# Reshaping a minibinder against a phage tail protein

The surface this binder covered on its target, a phage tail protein, was a patch of β-strands bearing aromatic and aliphatic side chains, bordered by loops rich in charged residues. The binder, an 87-residue helical protein, lay across it mainly with its first and third helices.

Target sequence: MKLKRSYLLHFIDATFGGTGTPKWFLLGKDIEDMSVELNPDTSTVKNILDETSVNDNGYEPSMDADPYYANPDDAIYENLRNIAMNRLTGDDCKTQILEVLIEGDSEATHKAWTEDVIVKPQSYGGSQGGINIPFNVAFAGNRVEGTVTLANKVPTFKAASSTASQTGK

Starting binder: SPDPNESQEERDERLDRELNRAIPRIIRMNNRGNPEAAKRLNLDAIQAARDEGDPDDARILLPVLGTIFGEEDFSEAEKARVRYLRQ

Predicted structure:
Amino acid sequence: MKLKRSYLLHFIDATFGGTGTPKWFLLGKDIEDMSVELNPDTSTVKNILDETSVNDNGYEPSMDADPYYANPDDAIYENLRNIAMNRLTGDDCKTQILEVLIEGDSEATHKAWTEDVIVKPQSYGGSQGGINIPFNVAFAGNRVEGTVTLANKVPTFKAASSTASQTGK
Amino acid sequence: SPDPNESQEERDERLDRELNRAIPRIIRMNNRGNPEAAKRLNLDAIQAARDEGDPDDARILLPVLGTIFGEEDFSEAEKARVRYLRQ
Repeated sequence: MKLKRSYLLHFIDATFGGTGTPKWFLLGKDIEDMSVELNPDTSTVKNILDETSVNDNGYEPSMDADPYYANPDDAIYENLRNIAMNRLTGDDCKTQILEVLIEGDSEATHKAWTEDVIVKPQSYGGSQGGINIPFNVAFAGNRVEGTVTLANKVPTFKAASSTASQTGK
Repeated sequence: SPDPNESQEERDERLDRELNRAIPRIIRMNNRGNPEAAKRLNLDAIQAARDEGDPDDARILLPVLGTIFGEEDFSEAEKARVRYLRQ
């Protein structure tokens, strides 16, 4: 029996919303092991009858991009550097992630999701050969499922709500 | 060099490690100003996956190639190589 493999790609919109059109920057060039931590959140409470219950509070997902060995030619570099060195907060740290799951037999079209994220540099400093700016990606909601085309240098996302596959298949 | 006595599970684990190592290297090489080397490494990795009889690794590396490069980045000879590797 043959086991199918899958692979997960993560892109950040390097414009941080500044141009109105995303510029997807592929993460992971310096990272051997990158994953999204879902951080499930449950709570346990007792009622007035001393009965225990467990509440499901959802997830607080995040991902660390550590290291990021800064390259001025990277699309994300200018904005990430500015956030770090000027200690920017709030809307200046907001952007989007595109996650792509390569698992089917199609070369061109893959399942994908977009979500709002908050990008926070964790440190900046010198290292052998340049500056390292590791950053955290906090998932902030509005997650949209769809598909992406990767046969062109520019990933093209299409939300599932516009496809016939939503007909209860 | 692969161990001639490796089990199928050991072979699958080795190929998975090679893929996980190759993709970041291709991305880094392209991002650090050597796109021709990144393209060659990606195409050679697809060829190596085919030579191992592992179409799943080739299937993953082809979309990665399309993520990094567009049609304008390939010579006619390279386009022919890609068509061959897709078979």

Every structure and every shift in binding described here came from computation, not measurement. Each mutant was built on, and compared with, the working design, meaning the best binder up to that point. Substitutions always refer to the binder.

## Where helix 3 meets its loop

The first mutant was p.Thr67Val + p.Phe69Glu. Binder Thr67 rested against target Phe11, while Phe69, in the following loop, grazed target Asn152 and Lys153. When the pair was introduced, the predicted complex was far weaker, with no reliable binding arrangement. Losing the threonine hydroxyl or trading an aromatic ring for a charge could have been responsible.

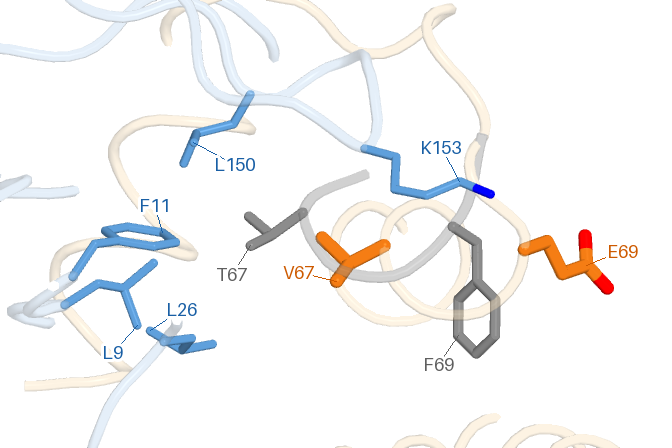
The p.Thr67Val + p.Phe69Glu mutant laid onto the earlier pose, with old side chains gray, new ones orange, and target residues including Phe11 and Lys153 blue. Only one of the repeated predictions is pictured each time, with dashes for its possible hydrogen bonds; only those that persist from model to model count as bonds in the text.

## Helix 1 and the region around target Arg5 and Tyr7

In p.Asp16Gln, a helix 1 aspartate that brushed target Arg5 became neutral. Its predicted affinity came out far behind the working design's, and the binder could not be placed with confidence. An acid near that arginine may have supplied attraction even without close contact.

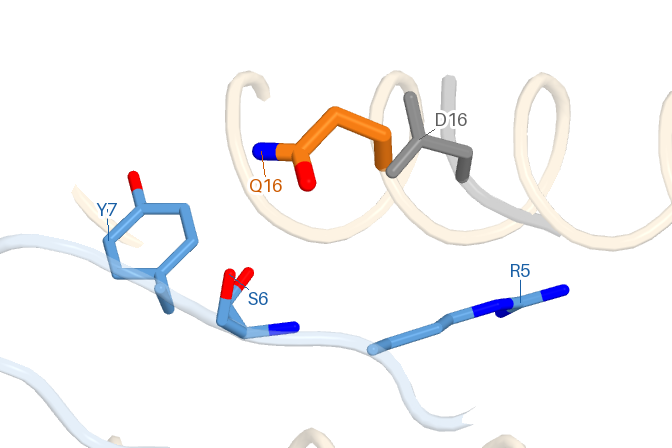
The p.Asp16Gln mutant laid onto the earlier pose, beside target Arg5, Ser6 and Tyr7.

One turn along, p.Leu19Trp replaced a leucine in marginal contact with target Tyr7. Following this substitution, the modelled complex was much less stable and had no dependable geometry. The bulky indole may not have fitted the available space.

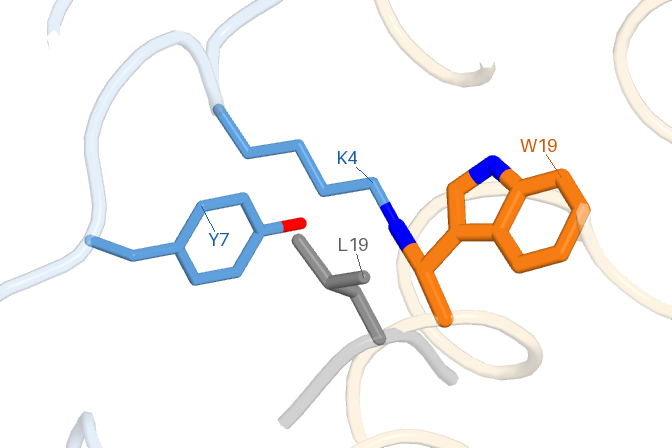
The p.Leu19Trp substitution with target Lys4 and Tyr7.

Next came p.Asn20Val, at a helix 1 asparagine that also skimmed target Tyr7. Predicted affinity worsened. Valine made no lasting contact, and binder Asp54 lost its salt bridge to target Arg5. The β-branched side chain, a modest helix former, perhaps shifted how the binder sat.

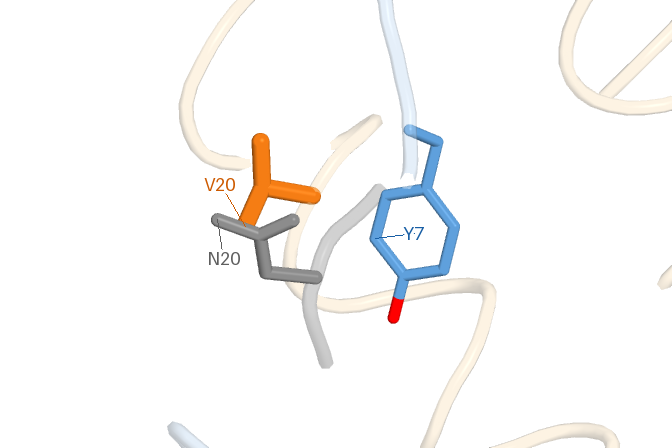
The p.Asn20Val substitution beside target Tyr7.

The mutant p.Ile27Val + p.Arg59Gln altered both contact helices. Binder Ile27 lay against target Leu26 and Lys29, and binder Arg59 hydrogen-bonded to the backbone of target Gly104. With both introduced, the computed complex was far weaker, and its arrangement was uncertain. Either shorter side chain might have fallen out of reach of its partners.

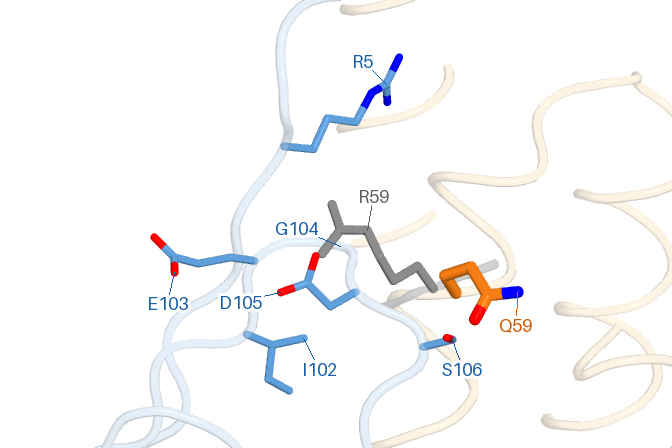
The p.Arg59Gln substitution with target Arg5 and the stretch from Ile102 to Ser106.

In p.Arg28Tyr + p.Asp57Glu, the helix 1 arginine had lightly touched target Lys29 and Asp30, while the helix 3 aspartate had formed a salt bridge with target Arg5. Expected affinity fell far behind that of the working design. No convincing pose emerged, so the cost of removing a positive charge could not be separated from that of lengthening the acid.

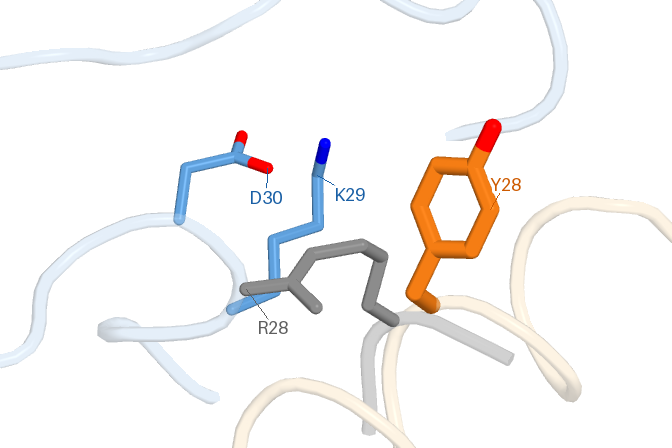
The p.Arg28Tyr substitution laid onto the earlier pose, near target Lys29 and Asp30.

On its own, p.Asp57Ser replaced that same salt-bridging aspartate with a small, neutral residue. Afterward the predicted complex was more stable, and this mutant became the working design. Ser57 hydrogen-bonded to target Arg5, while binder Ile60 lost contact with target Tyr7. Since binder Asp54 already paired with the arginine, serine may have kept a polar link while easing the crowding of negative charges.

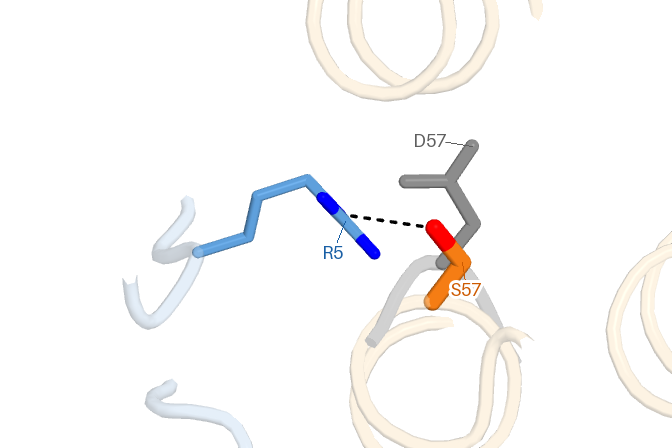
The p.Asp57Ser substitution beside target Arg5.

Then came p.Ile23Leu + p.Ser57Thr, changing a helix 1 isoleucine that leaned on target Tyr7 and the serine bonded to target Arg5. Computed affinity worsened sharply, leaving no trustworthy pose. Both substitutions were chemically mild but altered branching, suggesting that at least one site was sensitive to shape.

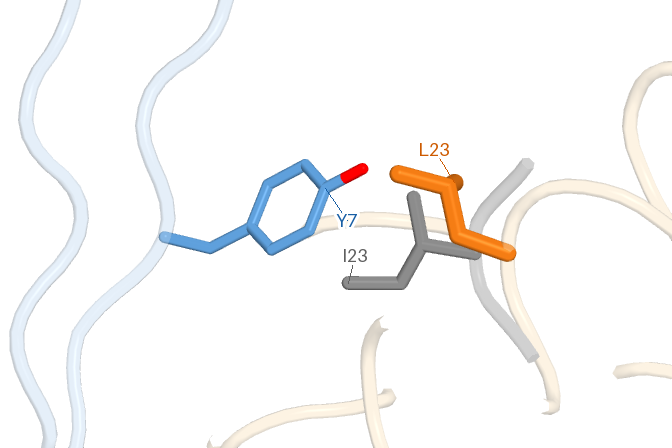
The p.Ile23Leu substitution beside target Tyr7.

The substitution p.Ile60Met fell in the middle of helix 3, where isoleucine nestled against target Arg5, Ser6, Ile102 and Glu103. When it was introduced, the modelled complex was weaker. Methionine kept those partners and added target Tyr7 and Gly104, so the contacts alone did not explain the loss. Holding its more flexible chain still may have carried a cost.

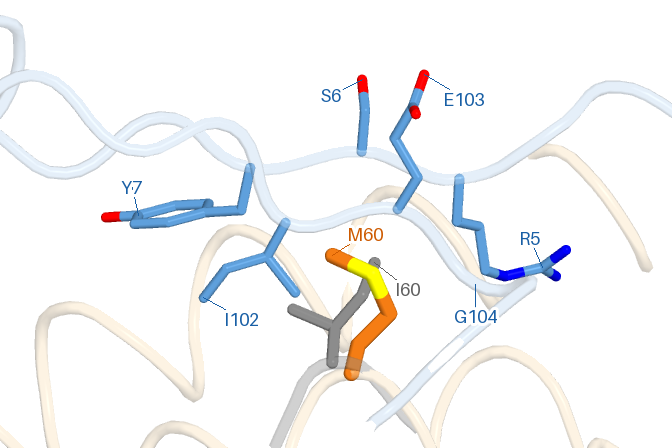
The p.Ile60Met substitution among target Arg5, Ser6, Tyr7, Ile102, Glu103 and Gly104.

In p.Ser57Glu + p.Phe69Gln, the serine had bonded to target Arg5 and the phenylalanine had lain just within reach of target Asn152 and Lys153. Predicted affinity came out far behind, without a credible docking arrangement. Glutamate at 57 and a polar residue at 69 had each appeared in an earlier large loss, but neither was tested alone.

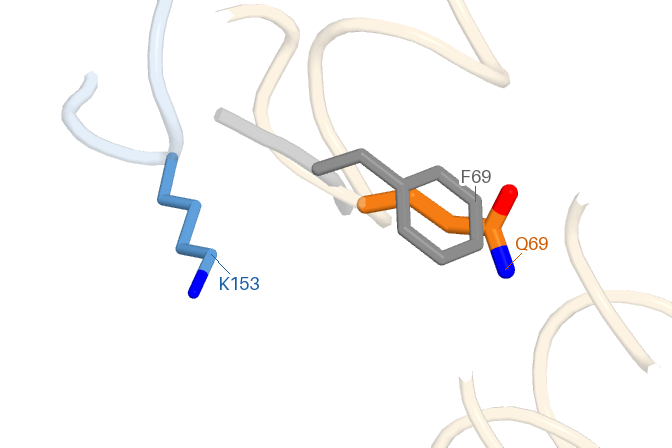
The p.Phe69Gln substitution laid onto the earlier pose, near target Lys153.

## The edges by target Lys29 and Lys153

The helix 1 arginine replaced in p.Arg32Tyr had no persistent target partner in the working design. Following the change, the computed complex was much less stable, and the binder's placement was unresolved. Direct contacts offered no explanation, though longer-range electrostatics or the binder's own fold may have mattered.

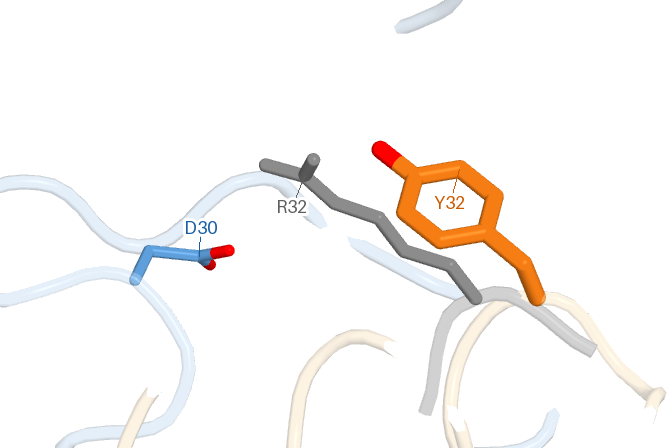
The p.Arg32Tyr substitution with target Asp30.

In the loop after helix 3, p.Asp73Gln neutralized an aspartate that formed a salt bridge with target Lys153. Predicted affinity was roughly maintained, and the substitution was not carried forward. Gln73 only grazed the lysine, which also lost its bridge to binder Glu72. New contacts may have compensated: binder Arg32 paired with target Asp30, and binder Glu71 settled against target Asn152.

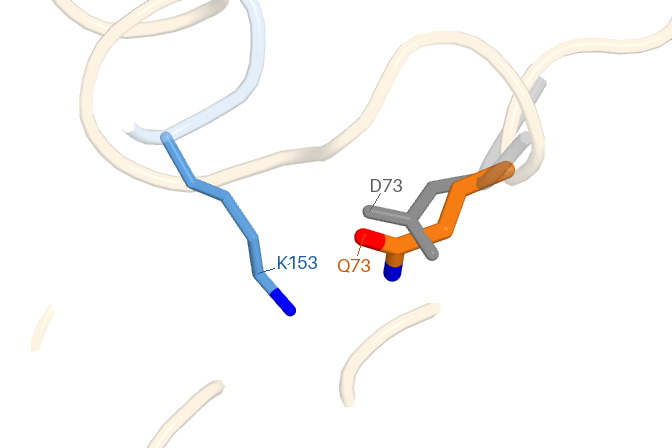
The p.Asp73Gln substitution beside target Lys153.

The mutant p.Asn31Asp + p.Glu71Arg changed residues that made backbone hydrogen bonds, binder Asn31 to target Asn71 and binder Glu71 to target Asn152. With the pair in place, the predicted complex was weaker. Arg71 kept its backbone bond, and Asp31 formed a salt bridge with target Lys29 but sat close to target Asp74. That repulsion, or the loss of binder Glu72's bridge to target Lys153, may have outweighed the gains, which included binder Arg32 pairing with target Asp30.

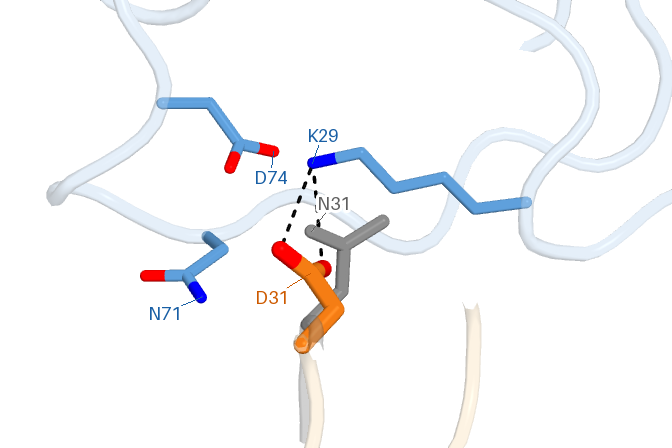
The p.Asn31Asp substitution with target Lys29, Asn71 and Asp74.

## The start and middle of helix 3

With p.Leu62Ala, a leucine lying against target Glu107 was cut back to a methyl group. Set against the working design, its modelled affinity came out far behind. Alanine held no consistent contact, and binder Glu72 again lost its bridge to target Lys153. The leucine's bulk probably supported packing, either against the target or within the binder.

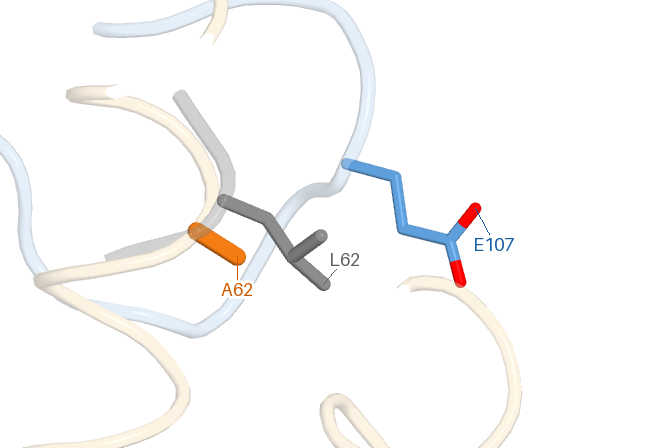
The p.Leu62Ala substitution beside target Glu107.

At the start of the helix, p.Pro55Gln replaced a proline that scarcely reached target Lys2. The resulting complex was predicted to be about equally stable, and proline stayed. Glutamine found no regular partner, consistent with a peripheral position.

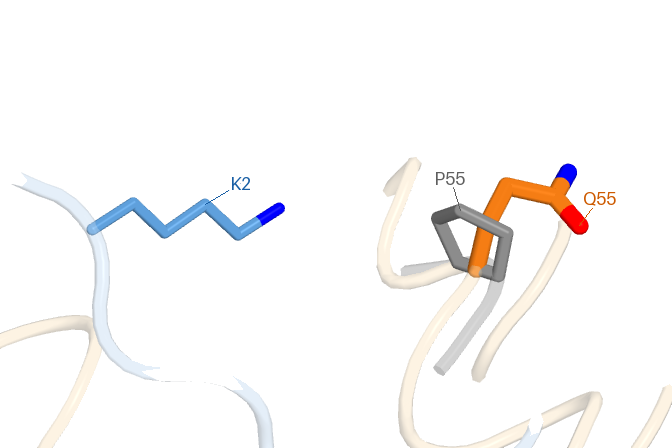
The p.Pro55Gln substitution near target Lys2.

In p.Asp56Gln + p.Pro63Thr, the aspartate had rested on target Arg5 and Gly104, and the proline on target Ile102, Glu107, His110 and Leu150. Predicted affinity improved, and both substitutions were kept. Gln56 added a hydrogen bond to the backbone of target Arg5, while Thr63 retained contact with target Ile102 and Leu150. Binder Asp12 gained a salt bridge to target Arg5, and binder Asn31 traded its bond to target Asn71 for one to the backbone of target Leu26. The new bonds or the removal of a mid-helix proline could have helped, but neither substitution was isolated.

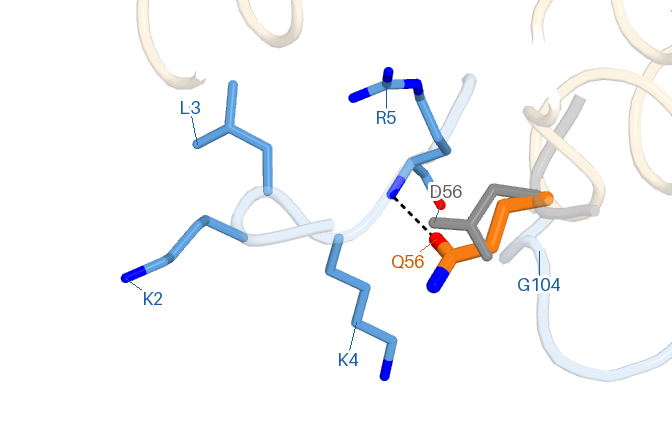
The p.Asp56Gln substitution with target Lys2, Leu3, Lys4, Arg5 and Gly104.

## The interface as a whole

The best design overall carried p.Asp56Gln + p.Asp57Ser + p.Pro63Thr. It was predicted to bind far better than the starting binder, with a confidently modelled interface.

Final binder: SPDPNESQEERDERLDRELNRAIPRIIRMNNRGNPEAAKRLNLDAIQAARDEGDPQSARILLTVLGTIFGEEDFSEAEKARVRYLRQ

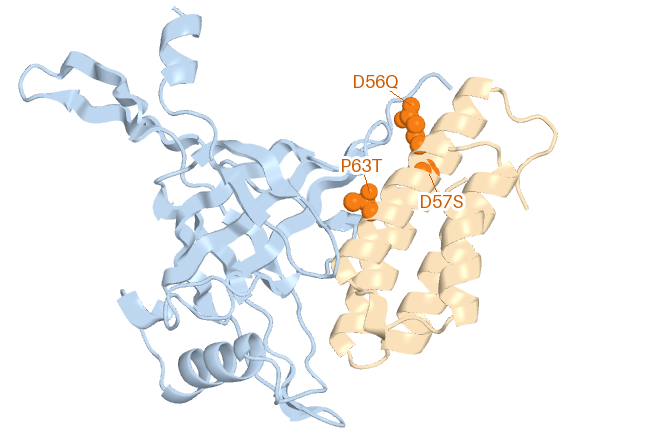
The final complex, with the target pale blue, the binder pale orange, and side chains that differ from the start as orange spheres.

The predictions favored surrounding target Arg5 with a mix of acids and neutral hydrogen-bonding groups: binder Asp12 and Asp54 for salt bridges, Asp16 nearby, and Gln56 and Ser57 for hydrogen bonds. Serine at 57 was the only gain traced to a single substitution.

For packing, they favored leucine over tryptophan at binder position 19, isoleucine over methionine at 60, and leucine over alanine at 62, although Leu62 was not among the final contacts. Binder Ile23, Ile27, Thr63, Thr67 and Ile68 covered the target's strands. Binder Arg59 and Gly66 bonded to the backbone of its loops, and binder Glu72 and Asp73 paired with target Lys153.

The modelled interface tolerated glutamine at binder positions 55 and 73, but light contact was no guarantee that a position was free to change. The predictions argued against glutamine at 16, valine at 20 and tyrosine at 32. With less certainty, because these came only in pairs, they also disfavored glutamate or threonine at 57 and polar replacements for binder Phe69.